# Predicted effects of nanobody mutations on binding to KpsF

The target is the bacterial arabinose 5-phosphate isomerase KpsF.

Target sequence: MRLRDLMTRDLPSAAPDDTIGEAARKMVAGDVKALPVCAEGRLVGILTDWDVTRAVAASASPTTEPVARWMSEQPVAAPPDALLTDASELMAQYQIHHLPVVRDGMVEGMVHLDVDWNRLGEAGMPAPSFQSRI

Starting nanobody, numbered sequentially rather than by an antibody scheme: DVQLVESGGGLVQPGGSLRLSCAASGDIFRIEVNGWYRQAPGKQRELVATITSDGSTNYADSVKGRFTISRDNAKNTVYLQMNSLRPEDTAVYYCNALVTNSDGVRLLYWGQGTLVTVSS

All structures and outcomes described here are computed, and none has been measured.

## 1. Methionine in place of Leu107

The first mutant alters Leu107 in the binder's CDR3 loop, which rests against target Ala77 and Ala78. Methionine here is predicted to strengthen binding greatly, and the mutant becomes the current lead. Met107 keeps the alanine contacts and also reaches target Pro79 and Val102. Its longer, unbranched side chain probably follows this nonpolar surface more closely.

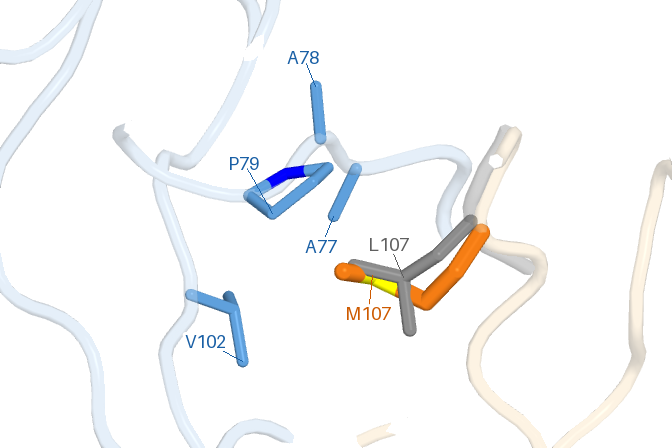
Methionine (orange) in place of binder Leu107 (gray), with target Ala77, Ala78, Pro79 and Val102 in blue. The close-ups each come from a single predicted structure, whose polar contacts are dashed; some don't hold up in repeat predictions, and the text doesn't count them.

## 2. Arginine in place of Thr100

Thr100, also in CDR3, has no lasting contact with KpsF. With arginine, the modelled interface deteriorates sharply, and the mutant is set aside. No reliable binding arrangement emerges, so contacts cannot explain why arginine is unfavorable in this background.

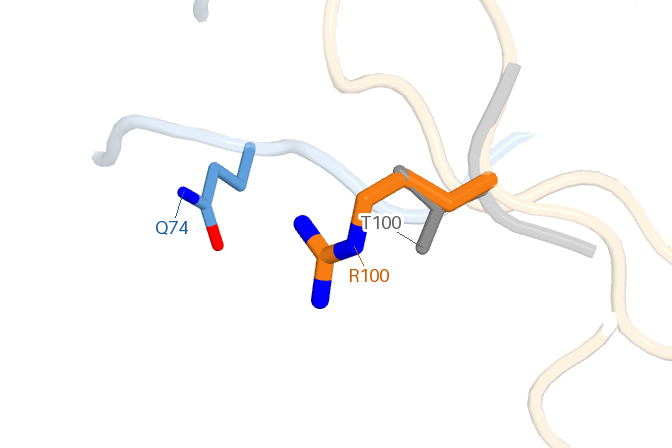
Arginine in place of binder Thr100, with target Gln74.

## 3. Tryptophan in place of Met107

Tryptophan replaces the binder methionine that lies against target Ala77, Ala78, Pro79 and Val102. Predicted binding weakens greatly, so Met107 stays. The mutant cannot be placed on the target with confidence; the rigid indole ring may be too bulky for this patch.

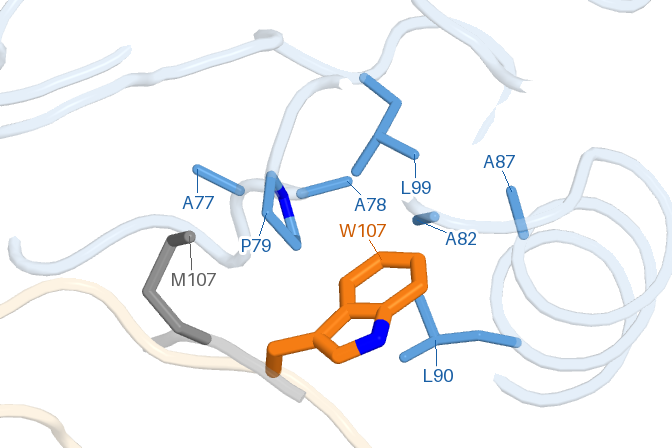
Tryptophan in place of binder Met107, with target residues including Ala77, Ala78, Pro79 and Leu90.

## 4. Mutations at positions 96, 98 and 106

CDR3 receives arginine in place of Asn96, threonine in place of Leu98 and proline in place of Arg106. Asn96 touches target Met125, and Leu98 touches target Pro128. Arg106 lies against target Val76, hydrogen-bonds to the Gln74 backbone and pairs its own backbone with Pro75 and Ala77.

Together the mutations are predicted to weaken binding severely, and none is kept. The complex has no dependable geometry. Proline lacks an amide hydrogen and could disrupt the backbone pairing, although its effect is not isolated.

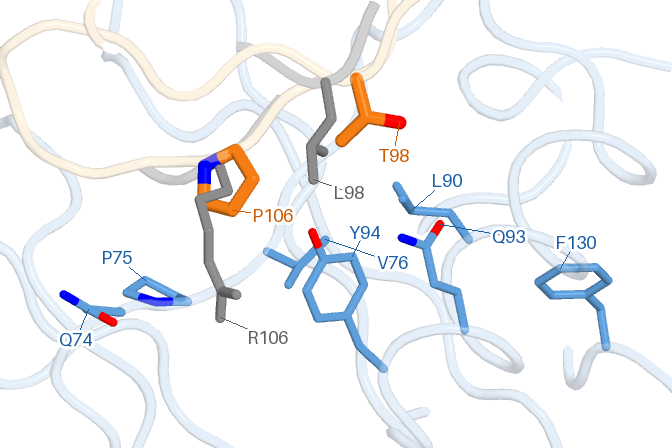
Proline in place of binder Arg106 and threonine in place of Leu98, with target residues including Gln74, Pro75, Val76 and Tyr94.

## 5. Isoleucine in place of Val99

This mutation enlarges a CDR3 residue that makes no consistent target contact. The modelled interface deteriorates, and valine is retained. Ile99 gains no contact, while binder Asp1 loses a hydrogen bond to target Asp104 and binder Tyr109 loses its packing against target Pro79. The extra bulk may act indirectly, by changing how the loop sits.

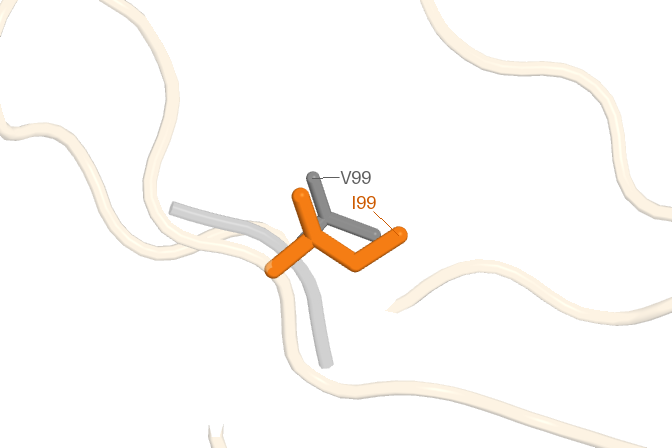
Isoleucine in place of binder Val99, with no target residue near enough to show.

## 6. Mutations at positions 30, 98 and 100

This mutant has serine in place of Arg30 in CDR1, with phenylalanine in place of Leu98 and arginine in place of Thr100 in CDR3. Of the old residues, only Leu98 steadily touches the target, at Pro128.

The combination is predicted to strengthen binding and becomes the current lead. The nanobody shifts, Phe98 meets target Val76 and Tyr94, and Arg100 hydrogen-bonds to target Gln74, while Ser30 remains unengaged. An aromatic ring plausibly suits the valine and tyrosine surface, but this mutant alone cannot assign credit. Arg100 is unfavorable in mutant 2, so its effect appears to depend on the accompanying mutations.

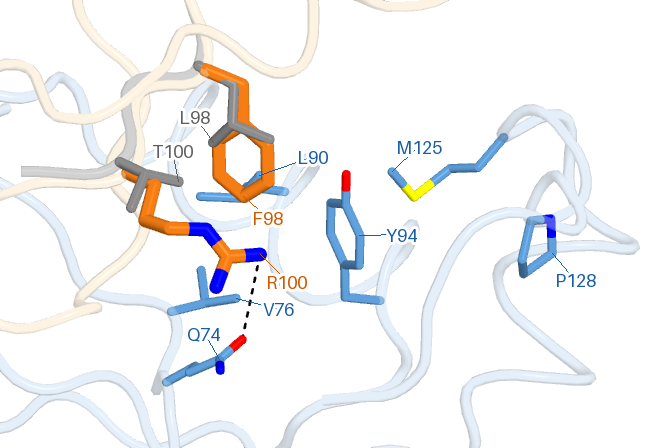
Phenylalanine in place of binder Leu98 and arginine in place of Thr100, with target residues including Gln74, Val76 and Tyr94.

## 7. Lysine in place of Asp27

Asp27 in CDR1 only grazes target Arg42. Reversing its charge weakens predicted binding markedly, and aspartate stays. The binding orientation becomes uncertain. Repulsion between lysine and target Arg42 is possible, although so faint a contact hardly explains so large a loss.

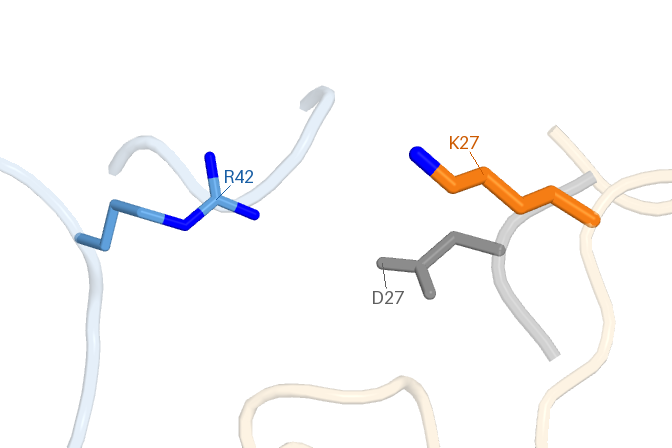
Lysine in place of binder Asp27, with target Arg42.

## 8. Phenylalanine in place of Leu108

In the current lead, CDR3 Leu108 lightly brushes target Ala77, Pro79 and Leu90. The modelled interface deteriorates substantially with phenylalanine, which is not adopted. Phe108 nevertheless contacts target Leu90 and Met125 and forms a backbone hydrogen bond with Ala77. The nanobody also moves, bringing its Val33 against target Met125 and its Thr50 against Met125 and Pro126. The larger ring may impose a poorer overall fit despite these added contacts.

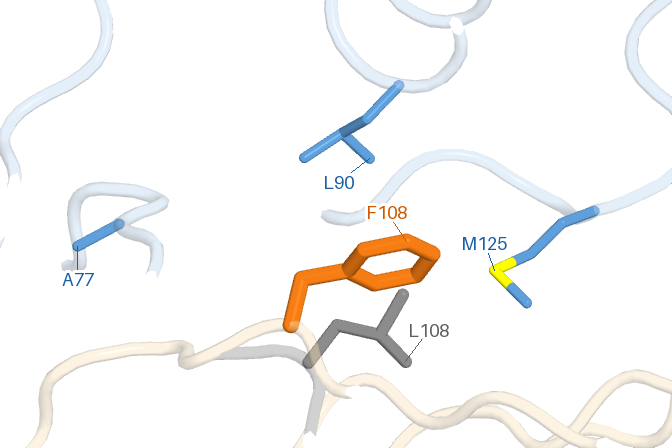
Phenylalanine in place of binder Leu108, with target Ala77, Leu90 and Met125.

## 9. Leucine in place of Phe98

Binder Phe98, which contacts target Val76 and Tyr94, reverts to leucine while Ser30 and Arg100 remain. The reversion is predicted to weaken binding greatly, so phenylalanine is kept. The nanobody repositions, leaving Leu98 in only marginal contact with target Tyr94. This isolates Phe98 as important in the current lead, probably because its ring spans a surface that leucine cannot.

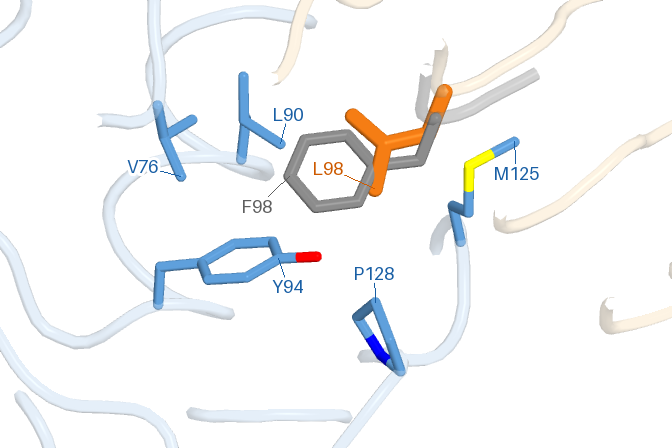
Leucine in place of binder Phe98, with target residues including Val76 and Tyr94.

## 10. Mutations at positions 52, 98 and 108

Isoleucine in place of Thr52 in CDR2 accompanies tyrosine in place of Phe98 and valine in place of Leu108. Thr52 has no stable target contact, Phe98 meets target Val76 and Tyr94, and Leu108 skims target Ala77, Pro79 and Leu90.

Predicted binding is far weaker, and the current lead stands. No convincing complex is obtained. A hydroxyl on a nonpolar patch or a shorter side chain at 108 could be responsible, but the effects cannot be separated.

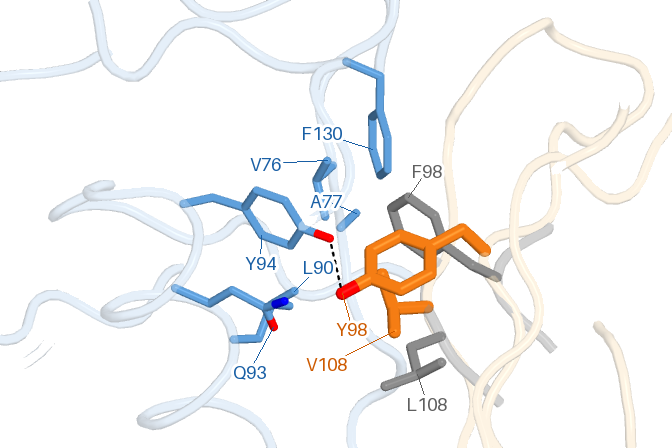
Tyrosine in place of binder Phe98 and valine in place of Leu108, with target residues including Val76, Ala77, Leu90 and Tyr94.

## 11. Lysine in place of Val33

Val33 in CDR1 has no persistent target contact in the current lead. With lysine the modelled interface improves, and this mutant takes over as lead. Lys33 makes no persistent contact either, so direct interactions do not account for the gain.

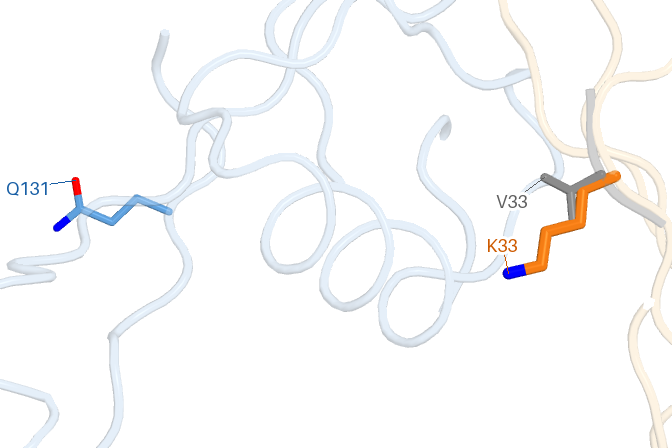
Lysine in place of binder Val33, with target Gln131.

## 12. Serine in place of Leu108

Binder Leu108 now sits against target Leu90. Serine is predicted to weaken binding considerably and is not carried forward. Ser108 still touches that leucine, but a small polar side chain presumably buries it less effectively. Together with mutant 8, this suggests that both size and nonpolar character matter here.

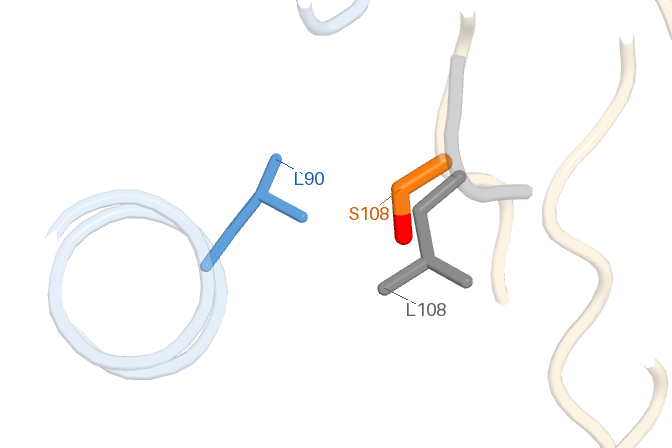
Serine in place of binder Leu108, with target Leu90.

## 13. Tyrosine in place of Met107

Binder Met107 still covers target Ala77, Ala78, Pro79 and Val102. The modelled interface deteriorates sharply with tyrosine, and methionine remains. Of that patch, Tyr107 contacts only Ala77, and binder Asp1 loses its hold on target Arg103 and Asp104. New hydrogen bonds from binder Glu32 to target Tyr94 and from binder Lys33 to target Gln93 do not compensate, nor does packing of binder Phe98 against that glutamine. As with tryptophan, a rigid ring seems to fit this site poorly.

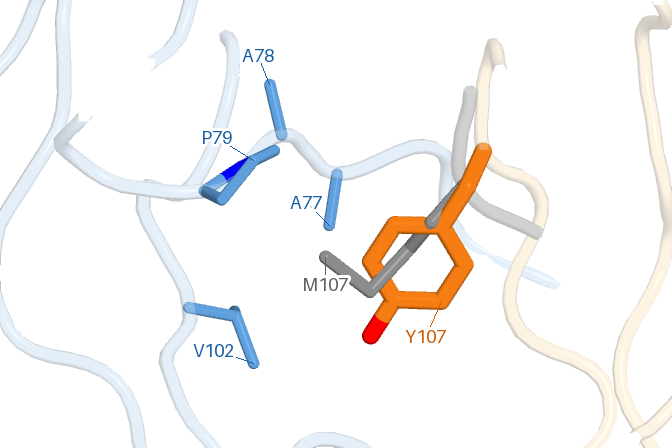
Tyrosine in place of binder Met107, with target Ala77, Ala78, Pro79 and Val102.

## 14. Mutations at positions 103, 106 and 107

Here CDR3 carries arginine in place of Asp103, threonine in place of Arg106 and leucine in place of Met107. Asp103 forms a salt bridge with target Arg42. Arg106 contacts target Gln74 and Val76 and pairs with the Pro75 and Ala77 backbone, while Met107 covers target Ala77 to Pro79 and Val102.

A large loss of binding is predicted, and the mutant is dropped. Its placement is unreliable. Charge repulsion at target Arg42 and reduced packing at binder positions 106 and 107 could all contribute.

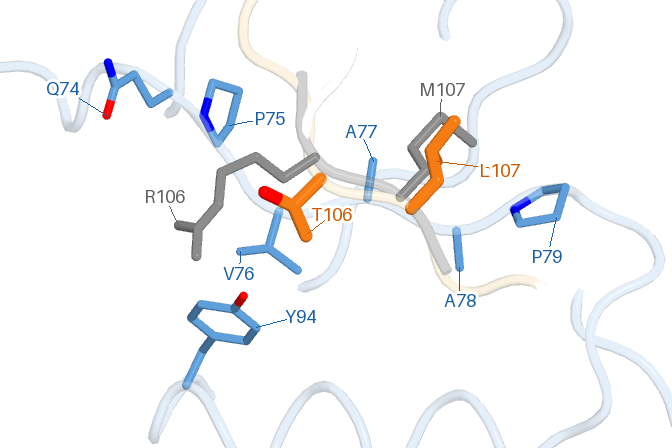
Threonine in place of binder Arg106 and leucine in place of Met107, with target Gln74 through Pro79 and Tyr94.

## 15. Mutations at positions 104, 108 and 109

This CDR3 mutant combines aspartate in place of Gly104, aspartate in place of Leu108 and phenylalanine in place of Tyr109. Gly104 just reaches target Gln74, while Leu108 and Tyr109 lie against target Leu90 and Pro79, respectively.

The set is predicted to weaken binding greatly, leaving the current lead unchanged. No well-defined complex results. Placing a charge against target Leu90 is a plausible cost, though the other mutations may share responsibility.

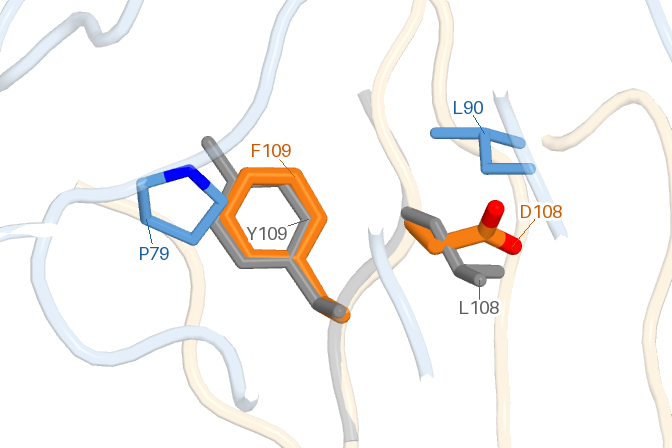
Aspartate in place of binder Leu108 and phenylalanine in place of Tyr109, overlaid on the current lead's pose, with target Pro79 and Leu90.

## 16. Isoleucine in place of Ser56

Ser56 in CDR2 makes no regular contact with KpsF. Predicted binding is essentially unchanged by isoleucine, and serine is retained. Ile56 is similarly unengaged, which probably explains the lack of effect.

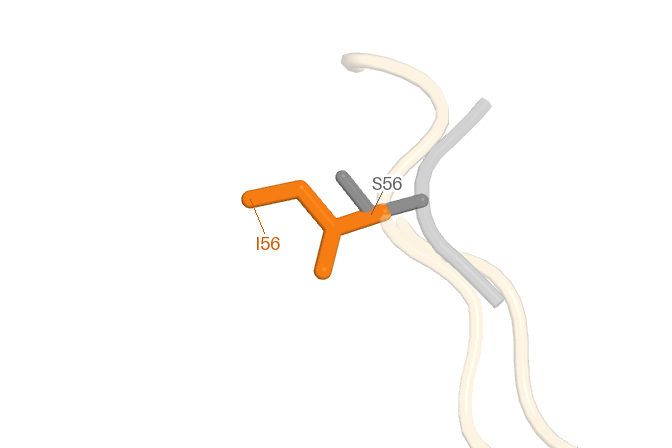
Isoleucine in place of binder Ser56, with no target residue close enough to draw.

## The resulting design and what the predictions favor

Mutant 11 is the best design overall, with far stronger predicted binding than the starting nanobody and a confidently modelled interface. It carries forward Ser30, Lys33, Phe98, Arg100 and Met107.

Final sequence: DVQLVESGGGLVQPGGSLRLSCAASGDIFSIEKNGWYRQAPGKQRELVATITSDGSTNYADSVKGRFTISRDNAKNTVYLQMNSLRPEDTAVYYCNAFVRNSDGVRMLYWGQGTLVTVSS

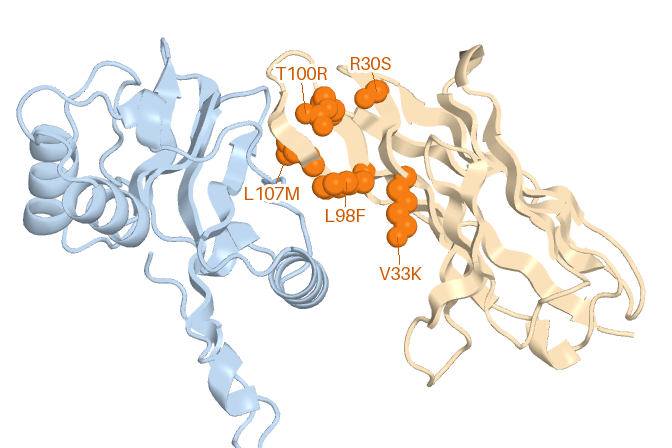
The final complex, with KpsF in pale blue, the nanobody in pale orange and side chains that differ from the start as orange spheres.

The predictions favor a CDR3 that pairs its backbone at Arg106 with target Pro75 and Ala77, flanked by well-fitted nonpolar side chains. The clearest preferences are flexible methionine at 107 for the target patch of Ala77, Ala78, Pro79 and Val102, phenylalanine at 98 for target Val76 and Tyr94, and leucine at 108 for target Leu90. Binder Val105 and Tyr109 extend this packing.

Polar contacts complete the modelled interface. Binder Asp103 meets target Arg42, binder Arg100 meets target Gln74, binder Arg45 and Trp110 meet target Asp86, and binder Asp1 meets target Asp104. Their individual contributions are not established, and Arg100 is accepted only alongside Ser30 and Phe98. Binder Lys33 is favored for reasons the contacts do not reveal.

In the binder, the predictions disfavor bulky aromatic rings at 107, phenylalanine or serine at 108, a return to leucine at 98, isoleucine at 99 and lysine at 27. Proline at 106, a positive charge at 103 and a negative charge at 108 also look unfavorable, although that evidence comes only from combined mutations.